Side-chain swaps in a minibinder against ribonuclease VapC

A helical tyrosine marks this site on ribonuclease VapC, with hydrophobic strand residues and several arginines nearby. None of these binders was ever made or assayed, so all structures and binding effects are predictions.

Target sequence: MTILFVVDASVFVAYCRPREVGHLASMEFMRALLDANVLLVEPAILPVEVGGALHRTGSDADEAREYAESLFKQPYLTLVATDERMARRSLALAIQCRLRGADALYVAAAMQYRARLVTLDTEQLERAPAAVHACKPDAAARLLRKMGSS

Starting minibinder: VKRRDPPAGGWKPLDARERRVALAALPQVVESNAQYADRPVDVEMFKPGDQLYLVVDGETYEIEDPEAVLAAQ

The two are predicted to dock like this:
Amino acid sequence: MTILFVVDASVFVAYCRPREVGHLASMEFMRALLDANVLLVEPAILPVEVGGALHRTGSDADEAREYAESLFKQPYLTLVATDERMARRSLALAIQCRLRGADALYVAAAMQYRARLVTLDTEQLERAPAAVHACKPDAAARLLRKMGSS
Amino acid sequence: VKRRDPPAGGWKPLDARERRVALAALPQVVESNAQYADRPVDVEMFKPGDQLYLVVDGETYEIEDPEAVLAAQ
Repeated sequence: MTILFVVDASVFVAYCRPREVGHLASMEFMRALLDANVLLVEPAILPVEVGGALHRTGSDADEAREYAESLFKQPYLTLVATDERMARRSLALAIQCRLRGADALYVAAAMQYRARLVTLDTEQLERAPAAVHACKPDAAARLLRKMGSS
Repeated sequence: VKRRDPPAGGWKPLDARERRVALAALPQVVESNAQYADRPVDVEMFKPGDQLYLVVDGETYEIEDPEAVLAAQ
């Protein structure tokens, strides 16, 4: 049994920043991924958003680049191209749900693949369609433990 | 991508390309079947012999032409 997640950039950033609100929950979730049968399906902008956010918030440029580059190499993570079809779906969701454009790309990927959205972004948590079961990383970690323990 | 009875056992772990093919096929399955319209699904991906399969909430689908699936994405 393989669980599909789309993980928002906010979780990766919080994971990298020990003083960030949500760091411990993000760390718990990321560590739980290593012990579970999980695939991440992500919009291709994810490494761009993570690397950019890390550098803007104080990480040294080489450090930010190194972490973002590592995302291309994770065997459990698949990047989904943002072609015109995906862009049009994301546009519809951005308007329908009143989400920022990048946030809508994560929601669109979750809808397309019937994956669960994991995020620390309050707008995604409040406004994403119920169908993606948007949740925080600590809730996702609990889900992984329940499904992996069977 | 065609719904099938589950194949007999004897599967190998998927490599990264095979996993990408199975993930590319998943939208085709879930978008064409109303039973998946409003919720996340659980999946399995496996390859007994030379044929790649995708299981979506217990229903087995054969990926007959991996190259056609990738080209359609």

At the start, the binder's first helix laid Leu23, Leu26 and Pro27 against that tyrosine, target Tyr113. The following loop ran past target Arg114 into a strand alongside the target's N-terminus.

Round 1 tried E44A, which ranked lower than the starting design. Both glutamate and alanine at this strand position rested against target Met1, though the shorter side chain probably offered it less surface.

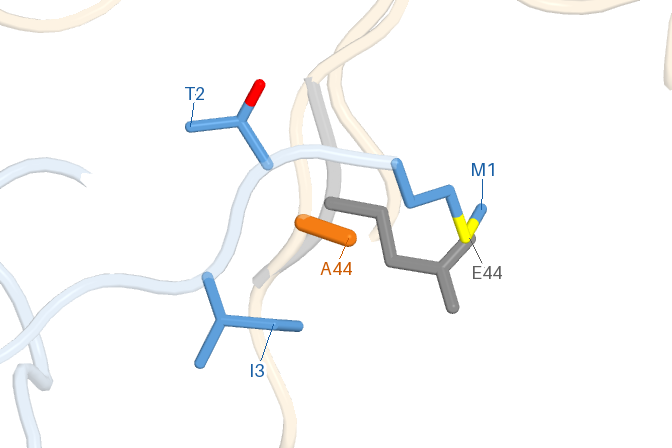
E44A near target Met1, Thr2 and Ile3, with the old binder overlaid on the new pose, the old side chain gray, the new one orange and target residues blue. Dashes in these pictures mark polar contacts in a single prediction; a bond that most other predictions lack is treated as absent in the text.

In round 2, R39E left predicted binding essentially unchanged and was not kept. The binder's loop arginine had only grazed target Arg114 and Ala131, whereas glutamate hydrogen-bonded to target His133. Losses elsewhere, including binder Asp42's salt bridge to target Arg116, may have offset that gain.

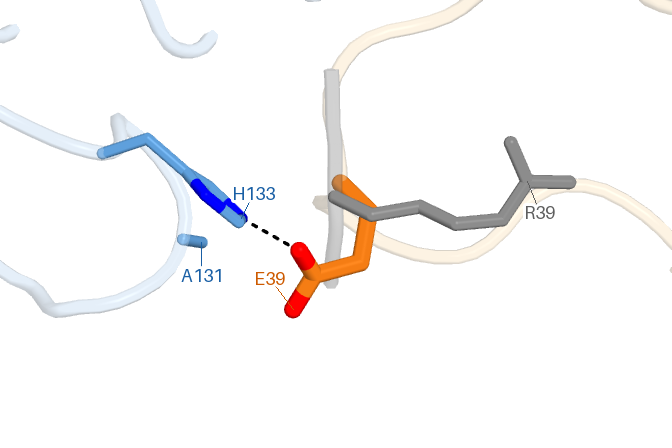
R39E beside target Ala131 and His133.

Round 3 paired P27A with V55T, ranked higher and became the current lead. Binder Ala27 kept proline's contact with target Tyr113 but not Gln112, while position 55, on the second strand, made no lasting contact either way. Binder Gln73 gained a hydrogen bond to target Tyr113, and binder Asp42 lost its salt bridge. Alanine generally suits a helix better than proline, but neither swap was tested alone.

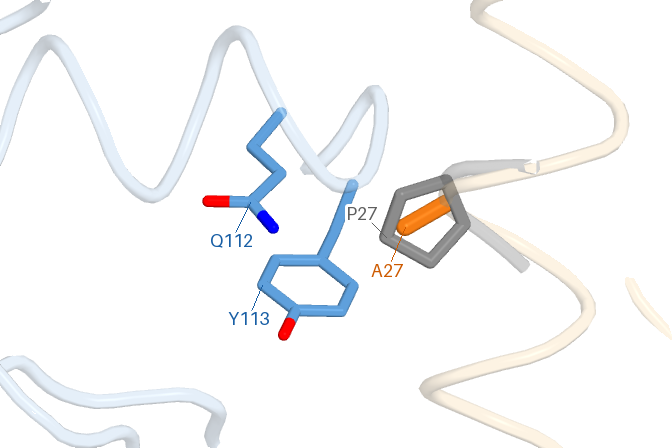
P27A beside target Gln112 and Tyr113.

L26A and D38N, in round 4, gave a far poorer predicted binder. Shortening binder Leu26 removed its packing against target Tyr113, while loop position 38 stayed at the fringe. The lost hydrophobic contact is a plausible cause, although the asparagine may share the blame.

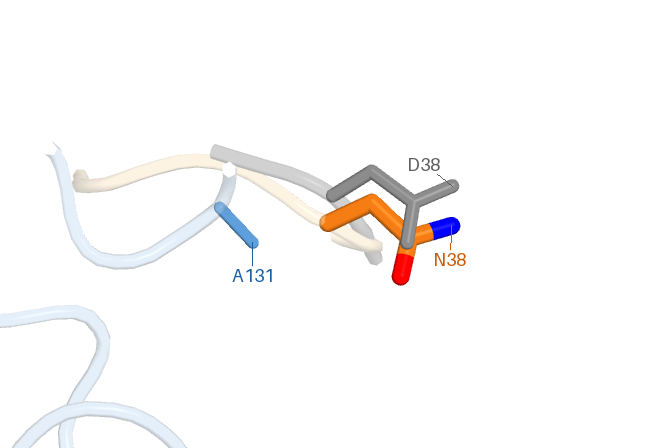
D38N near target Ala131.

With V41I in round 5, predicted binding was reduced. Like valine, isoleucine in this binder loop lay against target Arg114 and shared a backbone hydrogen bond with it. The contacts do not explain the drop, but room for an extra carbon may be limited.

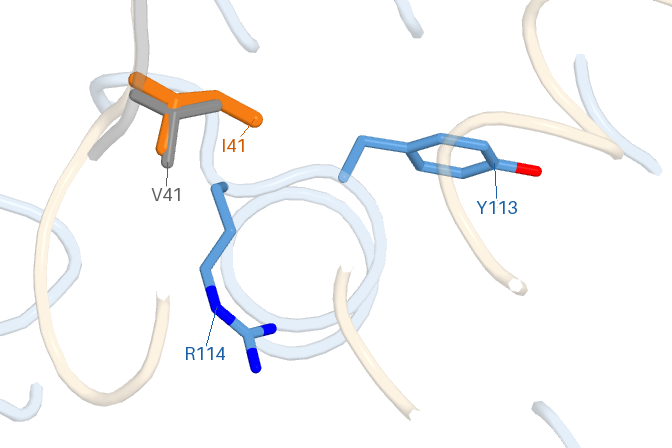
V41I with target Tyr113 and Arg114.

Round 6 introduced A27Y and ranked lower. The binder's new tyrosine reached target Gln112 and hydrogen-bonded to Arg89, but gave up alanine's contact with Tyr113. A small residue seated against that ring seems to suit this helix position better.

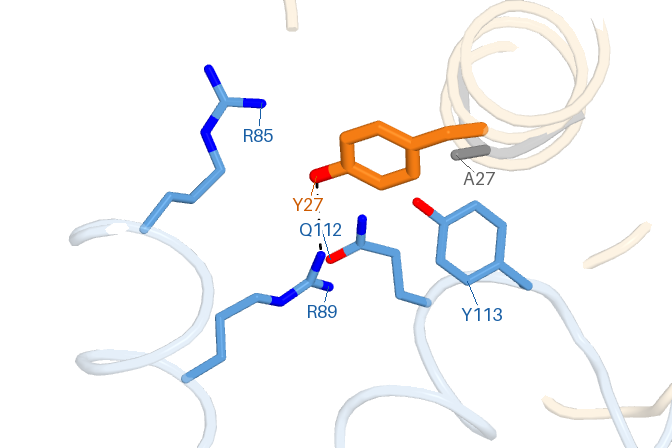
A27Y among target Arg85, Arg89, Gln112 and Tyr113.

Round 7 combined Y36G and D42S, and predicted binding was greatly reduced. Binder position 36 lost its backbone hydrogen bond to target Arg114, and serine only brushed target Met1, where aspartate had packed. Glycine may also have loosened the loop, but the two effects cannot be separated.

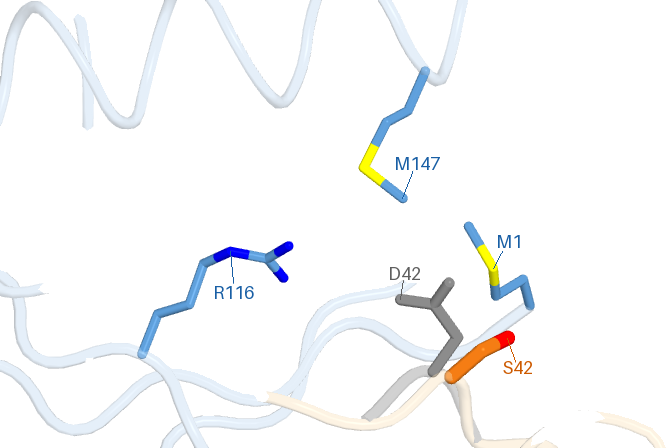
D42S with target Met1, Arg116 and Met147.

D38L, in round 8, made a poorer predicted binder. Either residue only skimmed target Ala131, and binder Gln73 lost its hydrogen bond to target Tyr113. Leucine presumably found little to bury itself against at this edge.

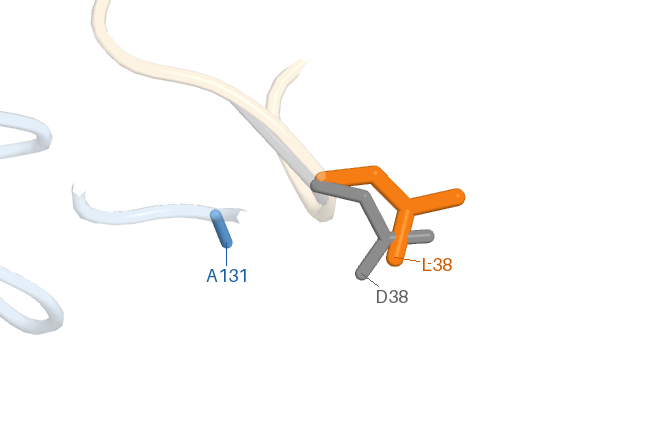
D38L near target Ala131.

Round 9 tested L23F, which improved predicted binding and was carried forward. Phenylalanine on the binder helix met the same patch as leucine: target Leu4, Leu39, Val41, Thr78 and Tyr113. The larger ring probably filled this mostly hydrophobic surface more completely. Binder Arg19 also gained contacts with target Pro75 and Thr78, and binder Glu44 with Thr2, although binder Val43 lost packing and Gln73 its hydrogen bond.

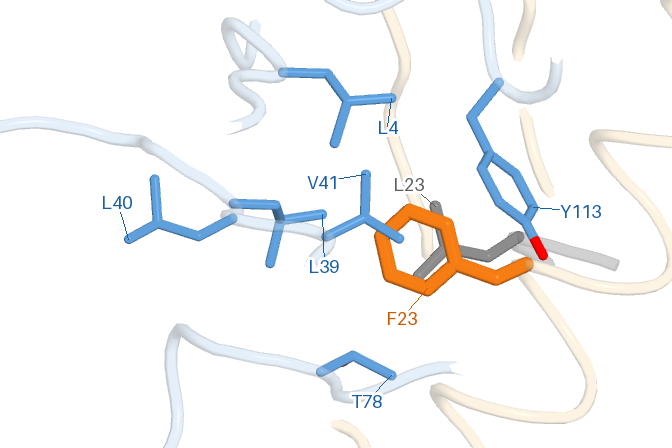
L23F among target Leu4, Leu39, Val41, Thr78 and Tyr113.

In round 10, E31M ranked below the current lead. Glu31 on the binder helix had formed salt bridges with target Arg85 and Arg89, while methionine made only glancing contact with target Arg89 and Arg114. This basic patch appears to favor a negative charge.

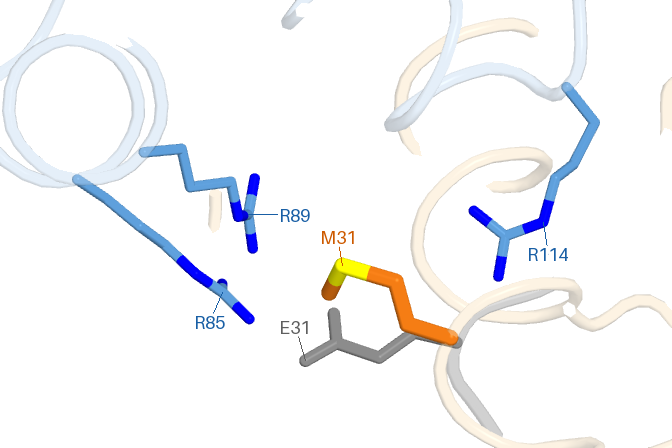
E31M with target Arg85, Arg89 and Arg114.

Round 11 brought D38E and R39I together and ranked far lower. Both binder loop residues had lightly touched target Arg114 and Ala131, and only isoleucine's faint contact with Arg114 remained. Binder Pro40 also came away from target Ala115, suggesting that one or both swaps shifted the loop.

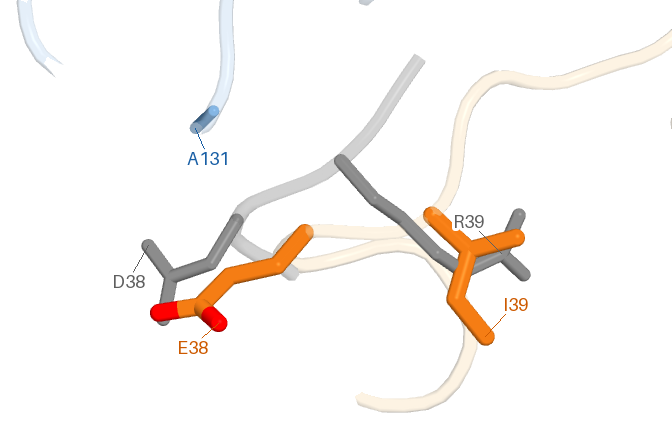
D38E and R39I near target Ala131.

R39L alone, in round 12, sharply reduced predicted binding. Leucine still grazed target Arg114, but binder Pro40 lost target Ala115 and binder Glu44 lost its hydrogen bonds to target Thr2. Since glutamate had been tolerated here in an earlier design, the position may need polarity more than positive charge.

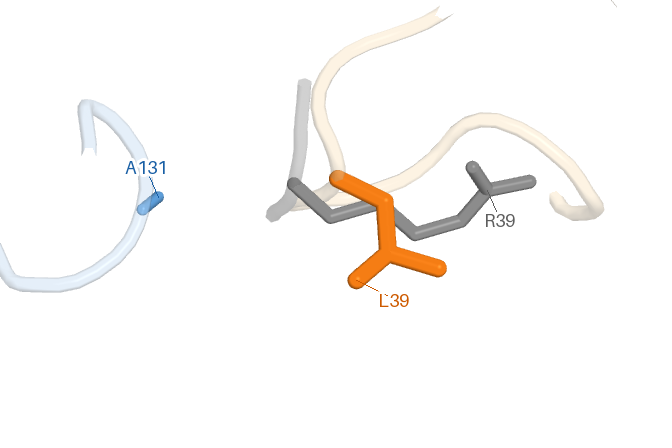
R39L near target Ala131.

Round 13, R20W with D38E, produced a much poorer predicted binder. Tryptophan on the helix settled against target Val80, where arginine had only skirted Thr78 and Leu79, but neighboring binder Arg19 stopped packing against target Pro75. Binder position 38 remained marginal. D38E was never tried alone, so the cost cannot be assigned to either swap.

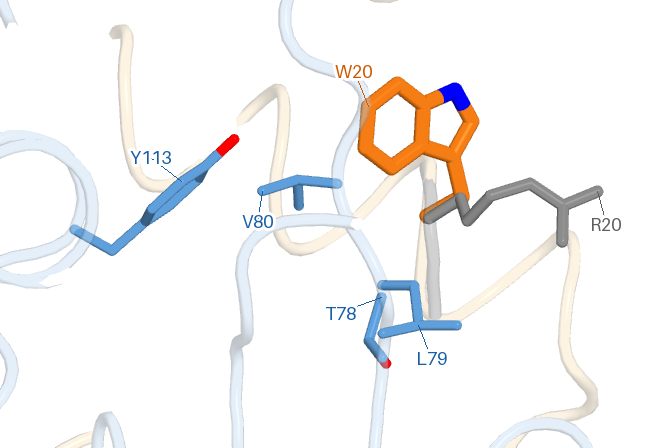
R20W with target Thr78, Leu79, Val80 and Tyr113.

R19E ranked far lower in round 14. Binder Arg19 had lain against target Pro75 and hydrogen-bonded to its backbone and to Thr78, whereas glutamate hardly reached either. A shorter side chain that cannot donate a hydrogen bond to a backbone carbonyl is a likely explanation. Binder Pro40 and Glu44 lost contacts too.

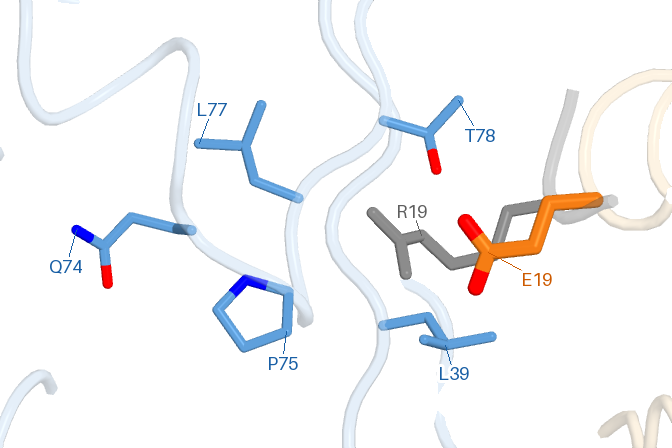
R19E with target Gln74, Pro75, Leu77 and Thr78.

Round 15 joined R20M to P40Q, and predicted binding was much reduced. Methionine only brushed target Thr78. Glutamine kept proline's packing against target Arg116 and His133 and added hydrogen bonds to Arg116 and the Val132 backbone, but lost Ala115. Proline's rigidity may have been worth more than those bonds, though methionine could also be responsible.

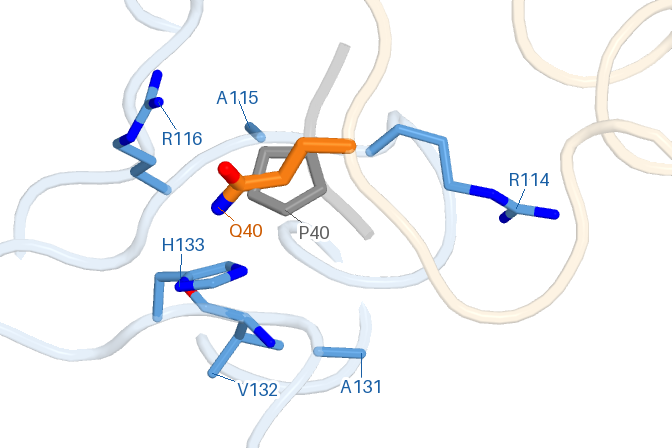
P40Q among target Ala115, Arg116, Val132 and His133.

In round 16, R20Q gave a better predicted binder, which became the current lead. Glutamine replaced arginine's loose contact with a hydrogen bond to the backbone of target Leu79. An amide is a natural partner for a strand's backbone, and here it apparently outweighed the loss of binder Glu44's hydrogen bonds to target Thr2.

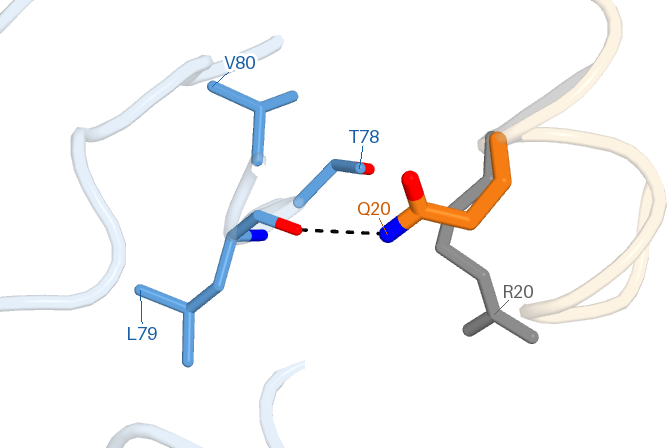
R20Q beside target Thr78, Leu79 and Val80.

Round 17 tried V41W, which ranked far lower. Binder Val41 had held target Arg114 through both packing and a backbone hydrogen bond, but the tryptophan design could not be placed reliably, so its contacts are unknown. Together with the isoleucine result, this suggests a tight size limit.

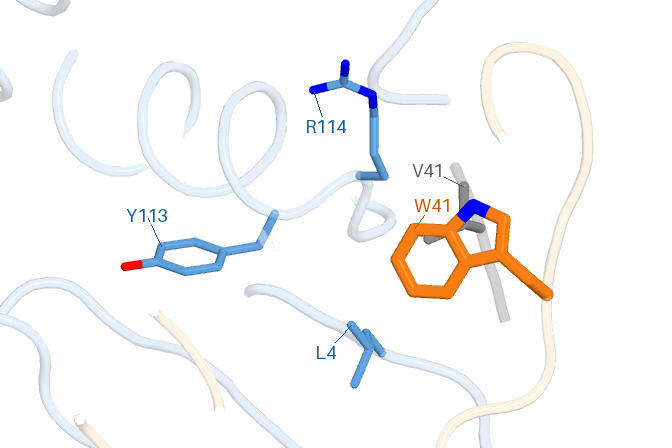
V41W with target Leu4, Tyr113 and Arg114.

D42E and P48V, in round 18, ranked higher and were both kept. The longer Glu42 in the binder loop lay against target Thr2 as well as Met1, while strand position 48 had no stable target contact before or after. Binder Val43 regained target Leu4, and binder Thr55 reached Met1. Either swap might have helped seat the binder's strands against the target's N-terminus.

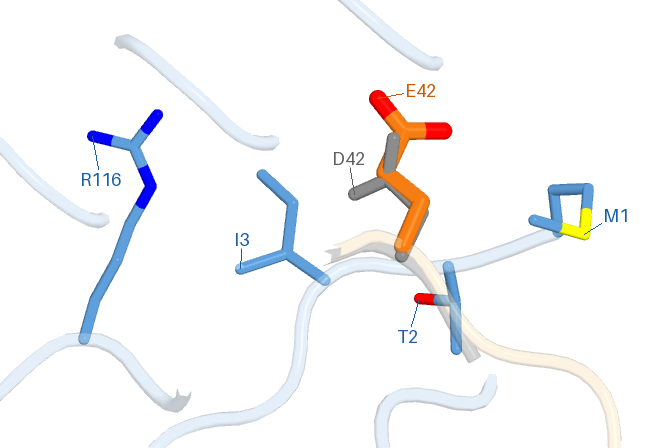
D42E with target Met1, Thr2, Ile3 and Arg116.

That design was the best overall, a far better predicted binder than the start, with a confidently modelled interface. It carried R20Q, L23F, P27A, D42E, P48V and V55T.

Final sequence: VKRRDPPAGGWKPLDARERQVAFAALAQVVESNAQYADRPVEVEMFKVGDQLYLTVDGETYEIEDPEAVLAAQ

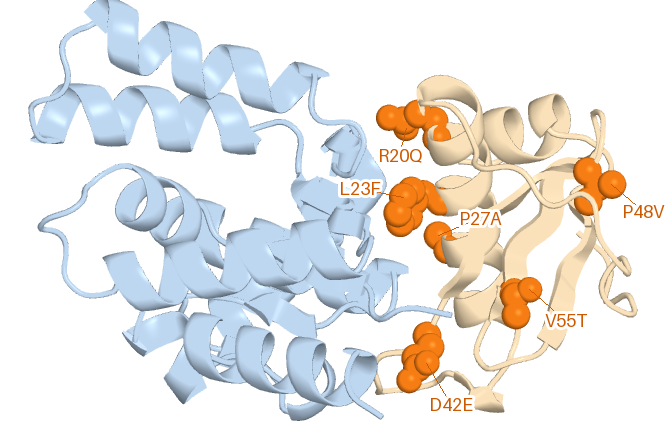
The whole final complex, with the target pale blue, the binder pale orange and side chains that differ from the start as orange spheres.

For this target, the predictions favor a binder helix that surrounds target Tyr113 with an aromatic Phe23, a small Ala27 and probably a hydrophobic Leu26. They favor matched polar partners around that core: binder Arg19 for target Pro75 and Thr78, binder Gln20 for the target Leu79 backbone, and an acidic binder Glu31 for target Arg89.

Beyond the helix, the favored design uses backbone hydrogen bonds from binder Val30, Tyr36 and Val41 to target Arg114, and from binder Val43 to target Thr2, with long side chains at binder 42 and 44 against target Met1. On the binder, the predictions argue against enlarging Val41, making positions 38 or 39 hydrophobic, reversing the charge at 19 or removing it at 31. They also lean toward keeping Tyr36 and Pro40, although that evidence comes only from paired swaps.